A minibinder against a Nasonia vitripennis peptidase A2 domain-containing protein

The binder covered a largely hydrophobic surface of this Nasonia vitripennis protein, formed by several helices and bordered by loops bearing polar and acidic side chains. All structures and binding outcomes here were computed from models of the complex, and none was measured.

Target sequence: MIESGADTSLVAAADRARIIPNDGLLDTFAICMLKKYNILHKDGSVNQDHDSYTIFSDNPDVYRISERCKAKIGKDAGETARKIMNCFAEDGDSLLPYSTHPPPTPC

Starting binder, the first parent sequence: PSLSKKEEKEAKKKLRKILRKFFNDKISFDEVKKRTLKIKKKYGMSSRELMRLIAEVMFEMFEKGEMSEFMYHVNLILFIPGSASN

Predicted starting complex, target first:
């Protein structure tokens, strides 16, 4: 099973990060990344067109997860970006690094 | 089986070039979508097969040091929502 190598790597990666910290330091990064993937529009609003931000639109599991996660609206764009990104990682136990290093600067 | 080993290797080589350009901001995500769907059609792949190949390419790029572990996780979950559960 080729998946044993890739699956092992995915499991190891998921073990590292749980959530984006809610202290705001990663908000600009999260907003930037979601814009890069067309999950947010340039103005920071959530893109409601599933086909515009995924290449897996015909996969029902990806469709369901994407629809659920884009409904996660916070009090501002930063909180919204954190909620959406953490929702995409929801089934992973530790997808984002525990805060030992700052992430790269924003796009 | 839908892909031979040769076809799989060819598809991954093309996907790697697309992803490298995307991660280096040379092409937009709209262009990634167009090019990866063209590859999916050319090789008759299912969405799950394409998903697997993209994940494998990203892992190989991480192994070779082309992205940090943190960026690998971020790119993976944004490309394939829910992928970390598998």
């Amino acid at each position: 099973m080729i998946e044993s190598g890739a699956d092992t790597s995915l499991v190891a990666a998921a073990d590292r990060a749980r959530i984006i910290p809610n202290d705001g330091l990663l908000d600009t990064f999260a907003i930037c990344m979601l814009k890069k993937y067309n999950i947010l529009h340039k103005d920071g609003s959530v893109n409601q067109d599933h086909d515009s931000y995924t290449i897996f639109s015909d996969n029902p599991d990806v469709y369901r997860i994407s629809e659920r996660c884009k409904a996660k609206i916070g009090k501002d764009a930063g909180e919204t970006a954190r909620k959406i990104m953490n929702c995409f990682a929801e089934d992973g136990d530790s997808l984002l690094p525990y805060s030992t290093h700052p992430p790269p600067t924003p796009c | 089986p839908s892909l031979s080993k040769k076809e799989e290797k060819e598809a991954k080589k093309k996907l790697r070039k697309i992803l490298r350009k995307f991660f280096n901001d040379k092409i937009s995500f709209d262009e990634v979508k167009k090019r990866t769907l063209k590859i999916k059609k050319k090789y008759g792949m299912s969405s799950r097969e394409l998903m697997r190949l993209i994940a494998e390419v990203m892992f190989e790029m991480f192994e070779k040091g082309e992205m940090s572990e943190f960026m690998y996780h971020v790119n993976l979950i944004l490309f394939i929502p829910g992928s970390a559960s598998n």

The binder's fourth helix lay against target F29, M33, L34, Y37 and F88, while its earlier helices reached target K36, N38, I55 and F56. All mutations below were in the binder.

1. With D25→G/K33→R/E69→M/F70→L, predicted binding was much weaker. Glycine removed a loop salt bridge to target K36. On the fourth helix, F70 had rested against target F29 and P103, whereas L70 and M69 lay near target D15 and R18 in a shifted pose. Losing both a charge pair and an aromatic contact may have loosened the fit.

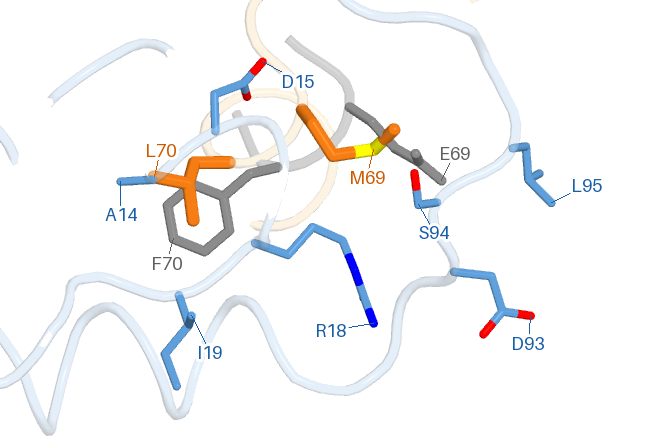
F70→L and E69→M near target D15 and R18, with the old binder overlaid on the new pose, old side chains gray, new ones orange and target residues blue. These views use one predicted model apiece and draw its polar contacts as dashes; the description keeps to bonds found in a majority of the models.

2. F22→A/F79→N/A84→Q/N86→D was strongly disfavored by the calculation, and no reliable pose emerged. Binder F22, on the first helix, and F79, on the fourth, had both leaned on target Y37. Alanine and asparagine probably could not replace the cover those rings provided.

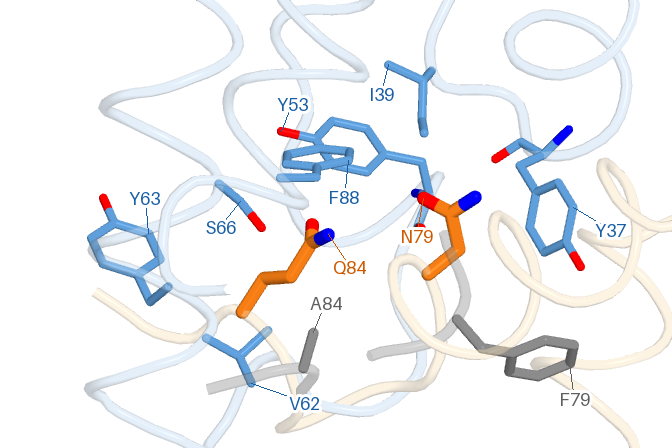
A84→Q and F79→N near target Y37 and V62, overlaid on the earlier pose.

3. Computed binding went down sharply with M71→F/I77→L. In the fourth helix, M71 had touched target F29, M33 and P104; phenylalanine kept F29 but otherwise met V11 and P102. Binder residue 77 moved from target A89 to F88 as the pose shifted. Both replacements were hydrophobic, suggesting that shape mattered too.

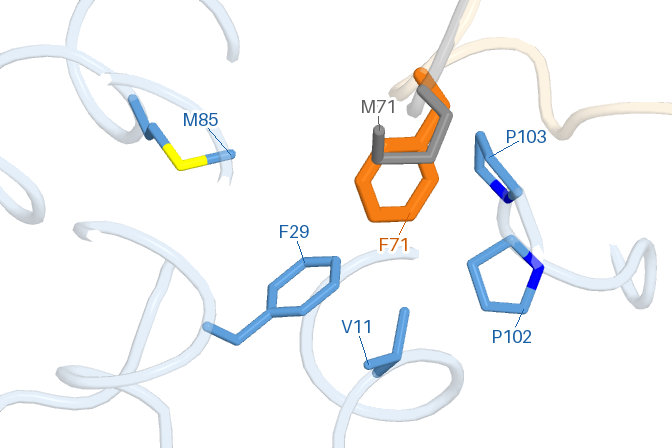
M71→F near target V11, F29 and P102, with the old binder overlaid on the new pose.

4. Predicted affinity fell with R52→H/I77→V/L78→F/I80→G. Binder L78 had nestled among target M33, L34, Y37 and F88. The bulkier phenylalanine reached target I39 but left M33 and L34, while glycine gave up binder I80's contact with target F56. Poorer filling of the hydrophobic surface was a plausible cause.

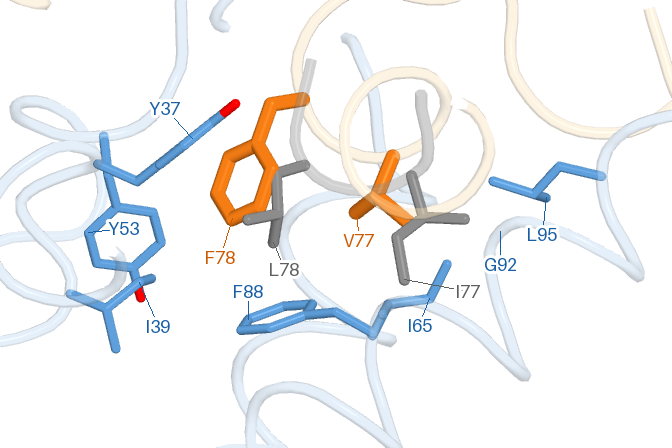
L78→F and I77→V near target Y37, I65 and F88, with the old binder overlaid on the new pose.

5. D25→N/R48→K/M51→F/E69→F was predicted to destabilize the complex greatly. Binder N25 offered target K36 a hydrogen bond in place of a salt bridge. On the third helix, F51 lost methionine's contacts with target F56 and N59. Binder F69 settled against target D15 and R18 in a different pose, apparently without compensating.

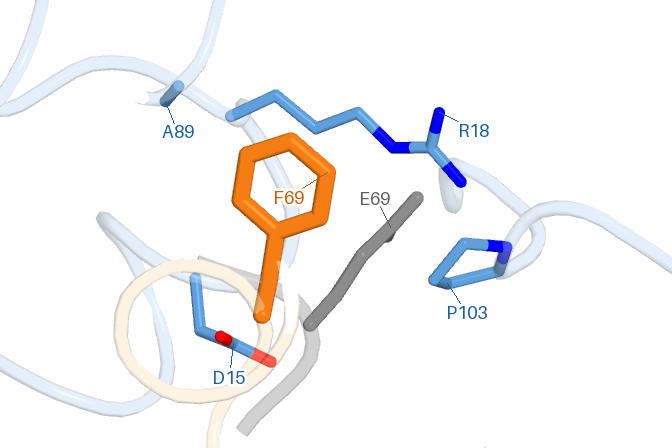
E69→F near target D15 and R18, with the old binder overlaid on the new pose.

6. E56→Q/A84→N left predicted binding about the same, and the parent sequence was retained. Neither side chain at binder position 56 made a lasting target contact. Residue 84, ending the fourth helix, went from grazing target G92 to grazing L96. These peripheral positions apparently tolerated amides, although the pose shifted.

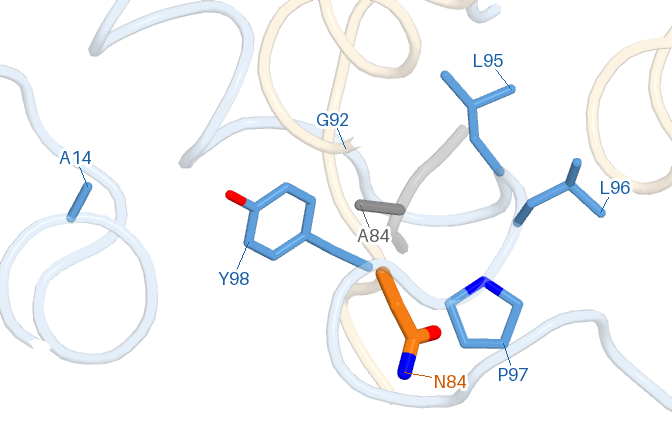
A84→N near target G92 and L96.

7. For F59→V/Y72→A/N75→V/F79→Y, predicted affinity fell steeply, leaving no dependable pose. Valine could not reproduce binder N75's hydrogen bond to target Y37, and tyrosine added a hydroxyl where F79 had met target Y37 and I55. Binder F59 and Y72 had lacked steady target contacts, but shrinking them might have disturbed the fold.

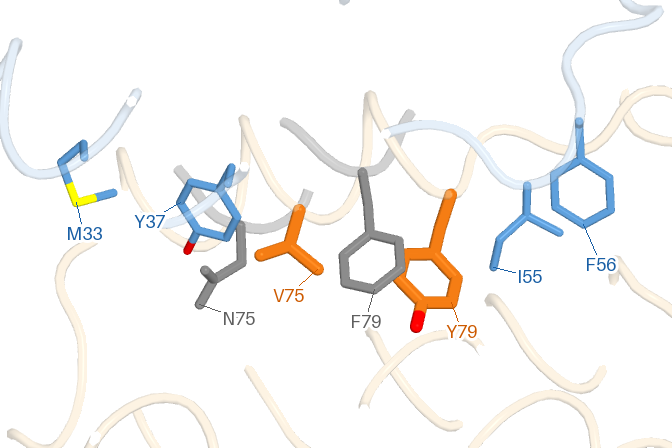
F79→Y and N75→V near target Y37 and I55.

8. The calculation heavily disfavored K33→Q/M51→V/E56→V/E69→I and could not place the binder with confidence. From the second helix, K33 had hydrogen-bonded to the backbone of target D51 and S52, while binder M51 had reached target F56. The shorter replacements may have fallen short of this loop, and valine and isoleucine generally support helices less well.

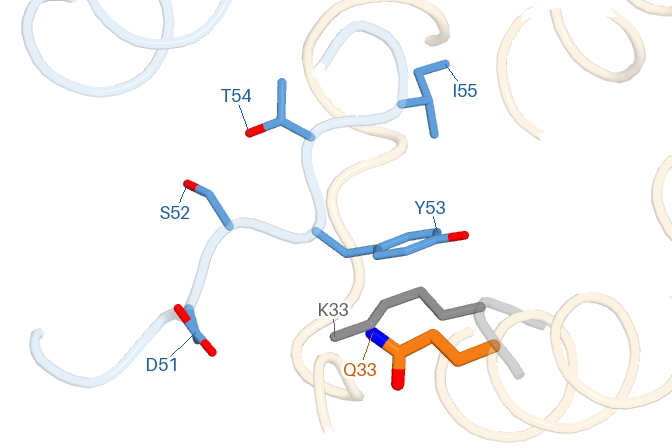
K33→Q near target D51, S52 and I55.

9. D25→T/L78→M/F79→R/A84→I made predicted binding far weaker, with no trustworthy pose. Threonine removed the charge that had paired with target K36. Arginine put a charge where binder F79 had covered target Y37 and I55, which was probably costly, and the milder L78→M could not be judged separately.

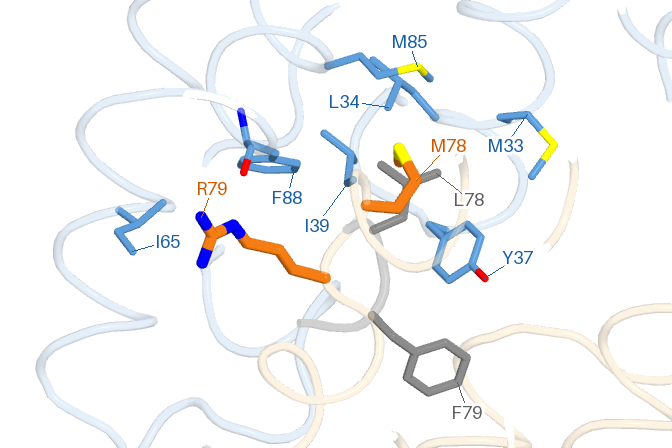
L78→M and F79→R near target M33, Y37 and F88, overlaid on the earlier pose.

10. With F23→L/E56→Q/L78→Y/N86→D, computed binding dropped a long way and the pose became uncertain. E56→Q had been tolerated in candidate 6, and binder F23 and N86 had contributed little direct contact. That cast suspicion on the large, hydroxyl-bearing ring replacing binder L78 beside target L34 and F88.

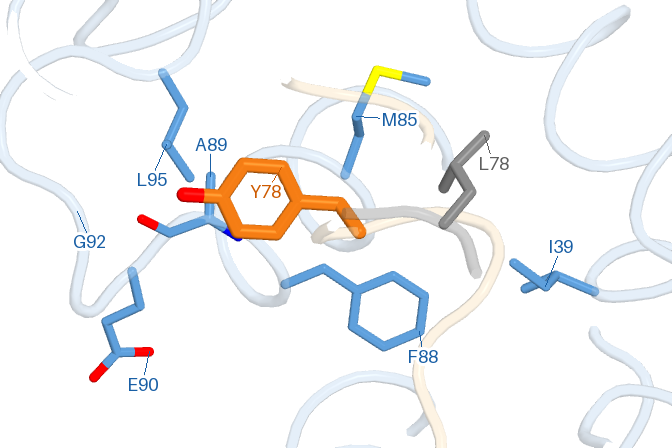
L78→Y near target M85 and F88, overlaid on the earlier pose.

11. R52→V/F79→K/S83→A/S85→T was predicted to be strongly destabilizing, and no convincing pose was found. Binder R52 and S83 had made no steady contacts, and S85 had touched target D91. The likeliest liability was lysine, which replaced the F79 ring with a charge beside target Y37 and I55.

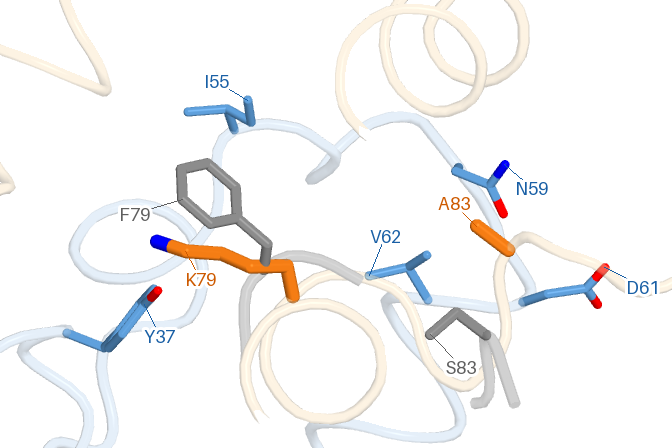
F79→K and S83→A near target Y37, I55 and V62, overlaid on the earlier pose.

12. With D30→N/N75→H, predicted binding was stronger, and this candidate became the parent sequence. In a shifted pose, binder N30 kept the second helix's hydrogen bond to target N38 without needing a charge. Binder H75 preserved the hydrogen bond to target Y37 and also laid its ring against that residue. The added packing may have helped, though neither mutation was tested alone.

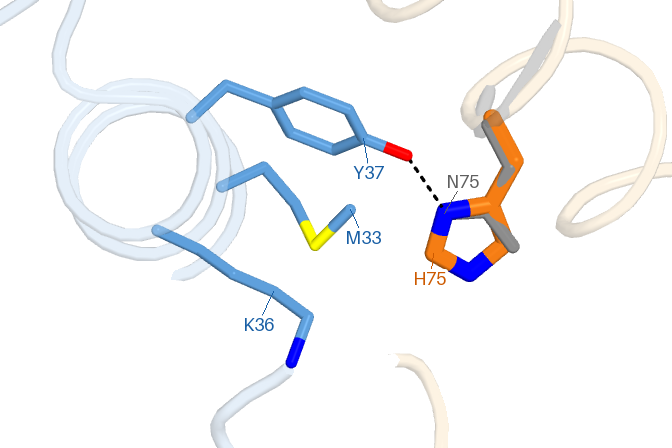
N75→H near target M33, K36 and Y37.

13. Predicted affinity fell far below that of the new parent sequence with F23→V/D25→E/F29→V/L37→M. Despite keeping the charge, binder E25 only brushed target K36. On the second helix, V29 touched target N38 and I55 but lost phenylalanine's contacts with Y37, Y53 and T54. The pose shifted and binder I80 left target F56, suggesting that the damage spread beyond the mutated sites.

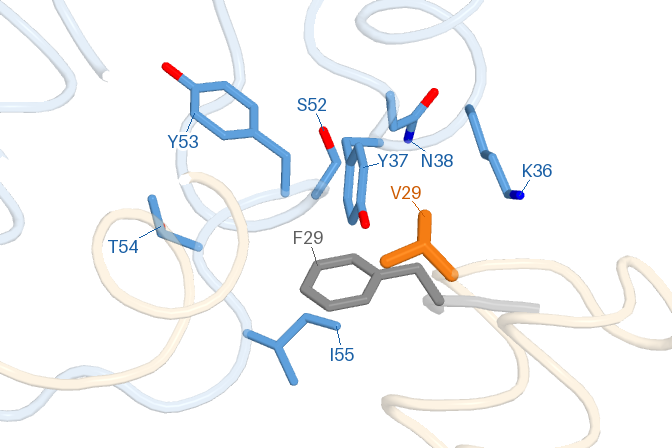
F29→V near target Y37, N38 and I55.

14. F23→Y/F70→M sent computed binding sharply down. Binder Y23, previously a phenylalanine skimming target K36 and Y37, formed a backbone hydrogen bond with target M1. Binder M70 still touched target F29 but exchanged P97 for V11. These contacts did not readily explain so large a loss.

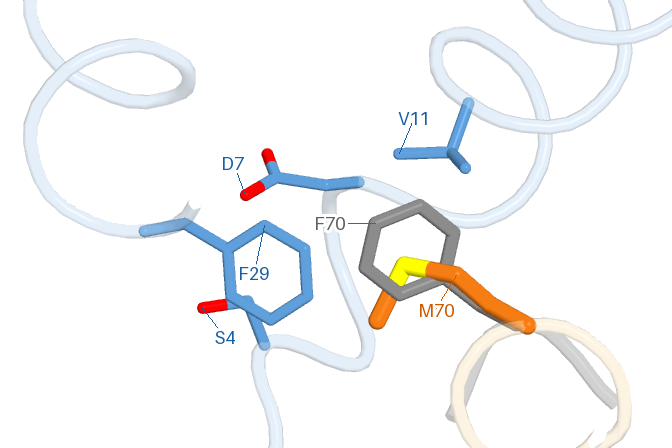
F70→M near target V11 and F29, with the old binder overlaid on the new pose.

15. F22→Y/F29→L/F70→Y/F79→I was greatly disfavored by the calculation, which gave no credible pose. Binder F22, F29 and F79 had surrounded target Y37, while binder F70 had met target F29 and P97. Adding hydroxyls to some rings and replacing others with aliphatic groups may have spoiled that fit.

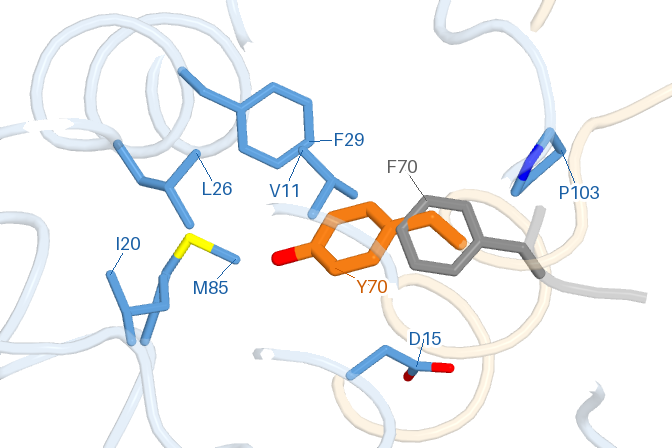
F70→Y near target V11, F29 and M85.

16. Predicted binding was much weaker for H73→Y/L78→Y. In the fourth helix, H73 had only skimmed target S94 and L96; Y73 pressed against target R18 and A89. Binder Y78 hydrogen-bonded to the backbone of target M85 but lost M33. The pose shifted and binder V74 left target F29, so the larger rings may have gained contacts by displacing the helix.

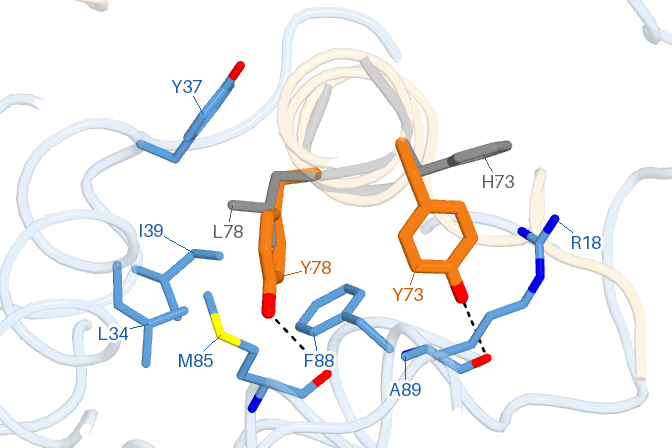
L78→Y and H73→Y near target R18, Y37 and M85, with the old binder overlaid on the new pose.

17. L78→N/A84→P was predicted to destabilize the complex severely, and the binder had no well-defined placement. Asparagine brought a polar amide to the position enclosed by target M33, L34, Y37 and F88, where burial was probably unfavorable. Proline could also have distorted the end of the fourth helix.

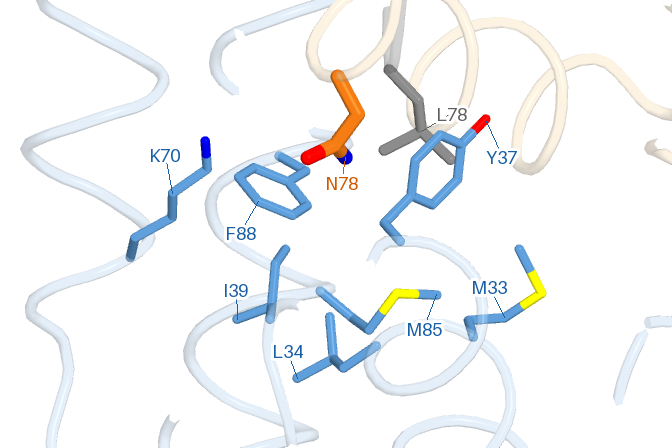
L78→N near target M33, L34, Y37 and F88.

18. Predicted affinity rose with T36→V/F59→Y/H73→Y/P81→F, and all these mutations were kept. Late in the fourth helix, F81 retained proline's contacts with target V62, I65 and F88, extended to G92 and L95, and made a backbone hydrogen bond to S66. Binder V36 still only grazed target I55, and Y59 and Y73 made no steady target contacts. Elsewhere, binder K40 gained a salt bridge to target D58. Fuller packing by F81 was a plausible explanation, though no candidate isolated it.

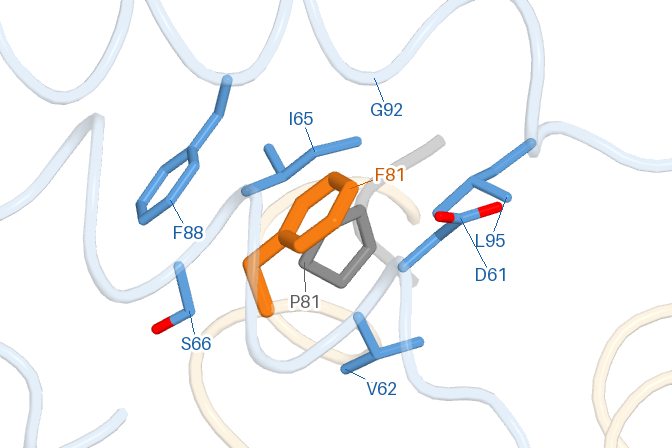
P81→F near target V62, I65, F88 and L95.

Candidate 18 was the best design overall. It carried D30→N/T36→V/F59→Y/H73→Y/N75→H/P81→F, with a confidently modeled interface and stronger predicted binding than the starting binder.

Final sequence: PSLSKKEEKEAKKKLRKILRKFFNDKISFNEVKKRVLKIKKKYGMSSRELMRLIAEVMYEMFEKGEMSEFMYYVHLILFIFGSASN

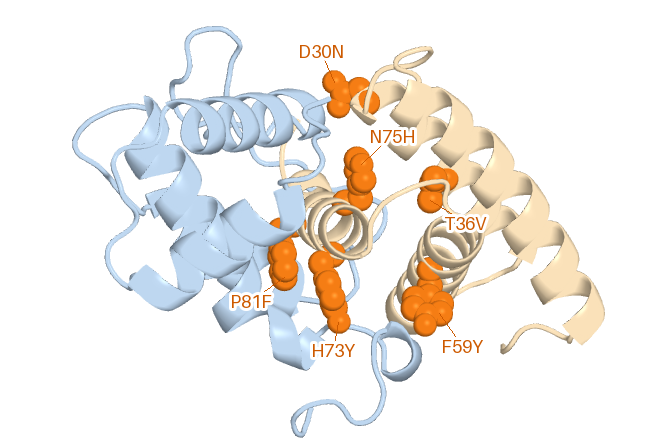
The final complex, with the target pale blue, the binder pale orange and side chains that differ from the start as orange spheres.

The predictions favored a closely fitted hydrophobic face on the binder's fourth helix: F70, M71 and V74 against target F29, leucine at 78 between target M33, L34, Y37 and F88, and phenylalanine at 81 reaching target V62, I65 and L95. Around target Y37, they favored binder phenylalanines at 22, 29 and 79, plus a histidine at 75 able to donate or accept a hydrogen bond. Binder L50, M51 and I80 supplied nonpolar cover for target F56. At the rim, the favored design paired binder D25 with target K36, binder N30 with target N38, and binder K33 and K40 with target D51 and D58.

The calculation disfavored every candidate that replaced binder D25, F70, L78 or F79, or put a hydrophobic residue at 69. Because mutations always came in groups, these were patterns rather than isolated effects. The clearest things to avoid were charged or polar groups at 78 and 79, bulky rings at 78, and new contacts gained by moving the fourth helix toward target D15 and R18.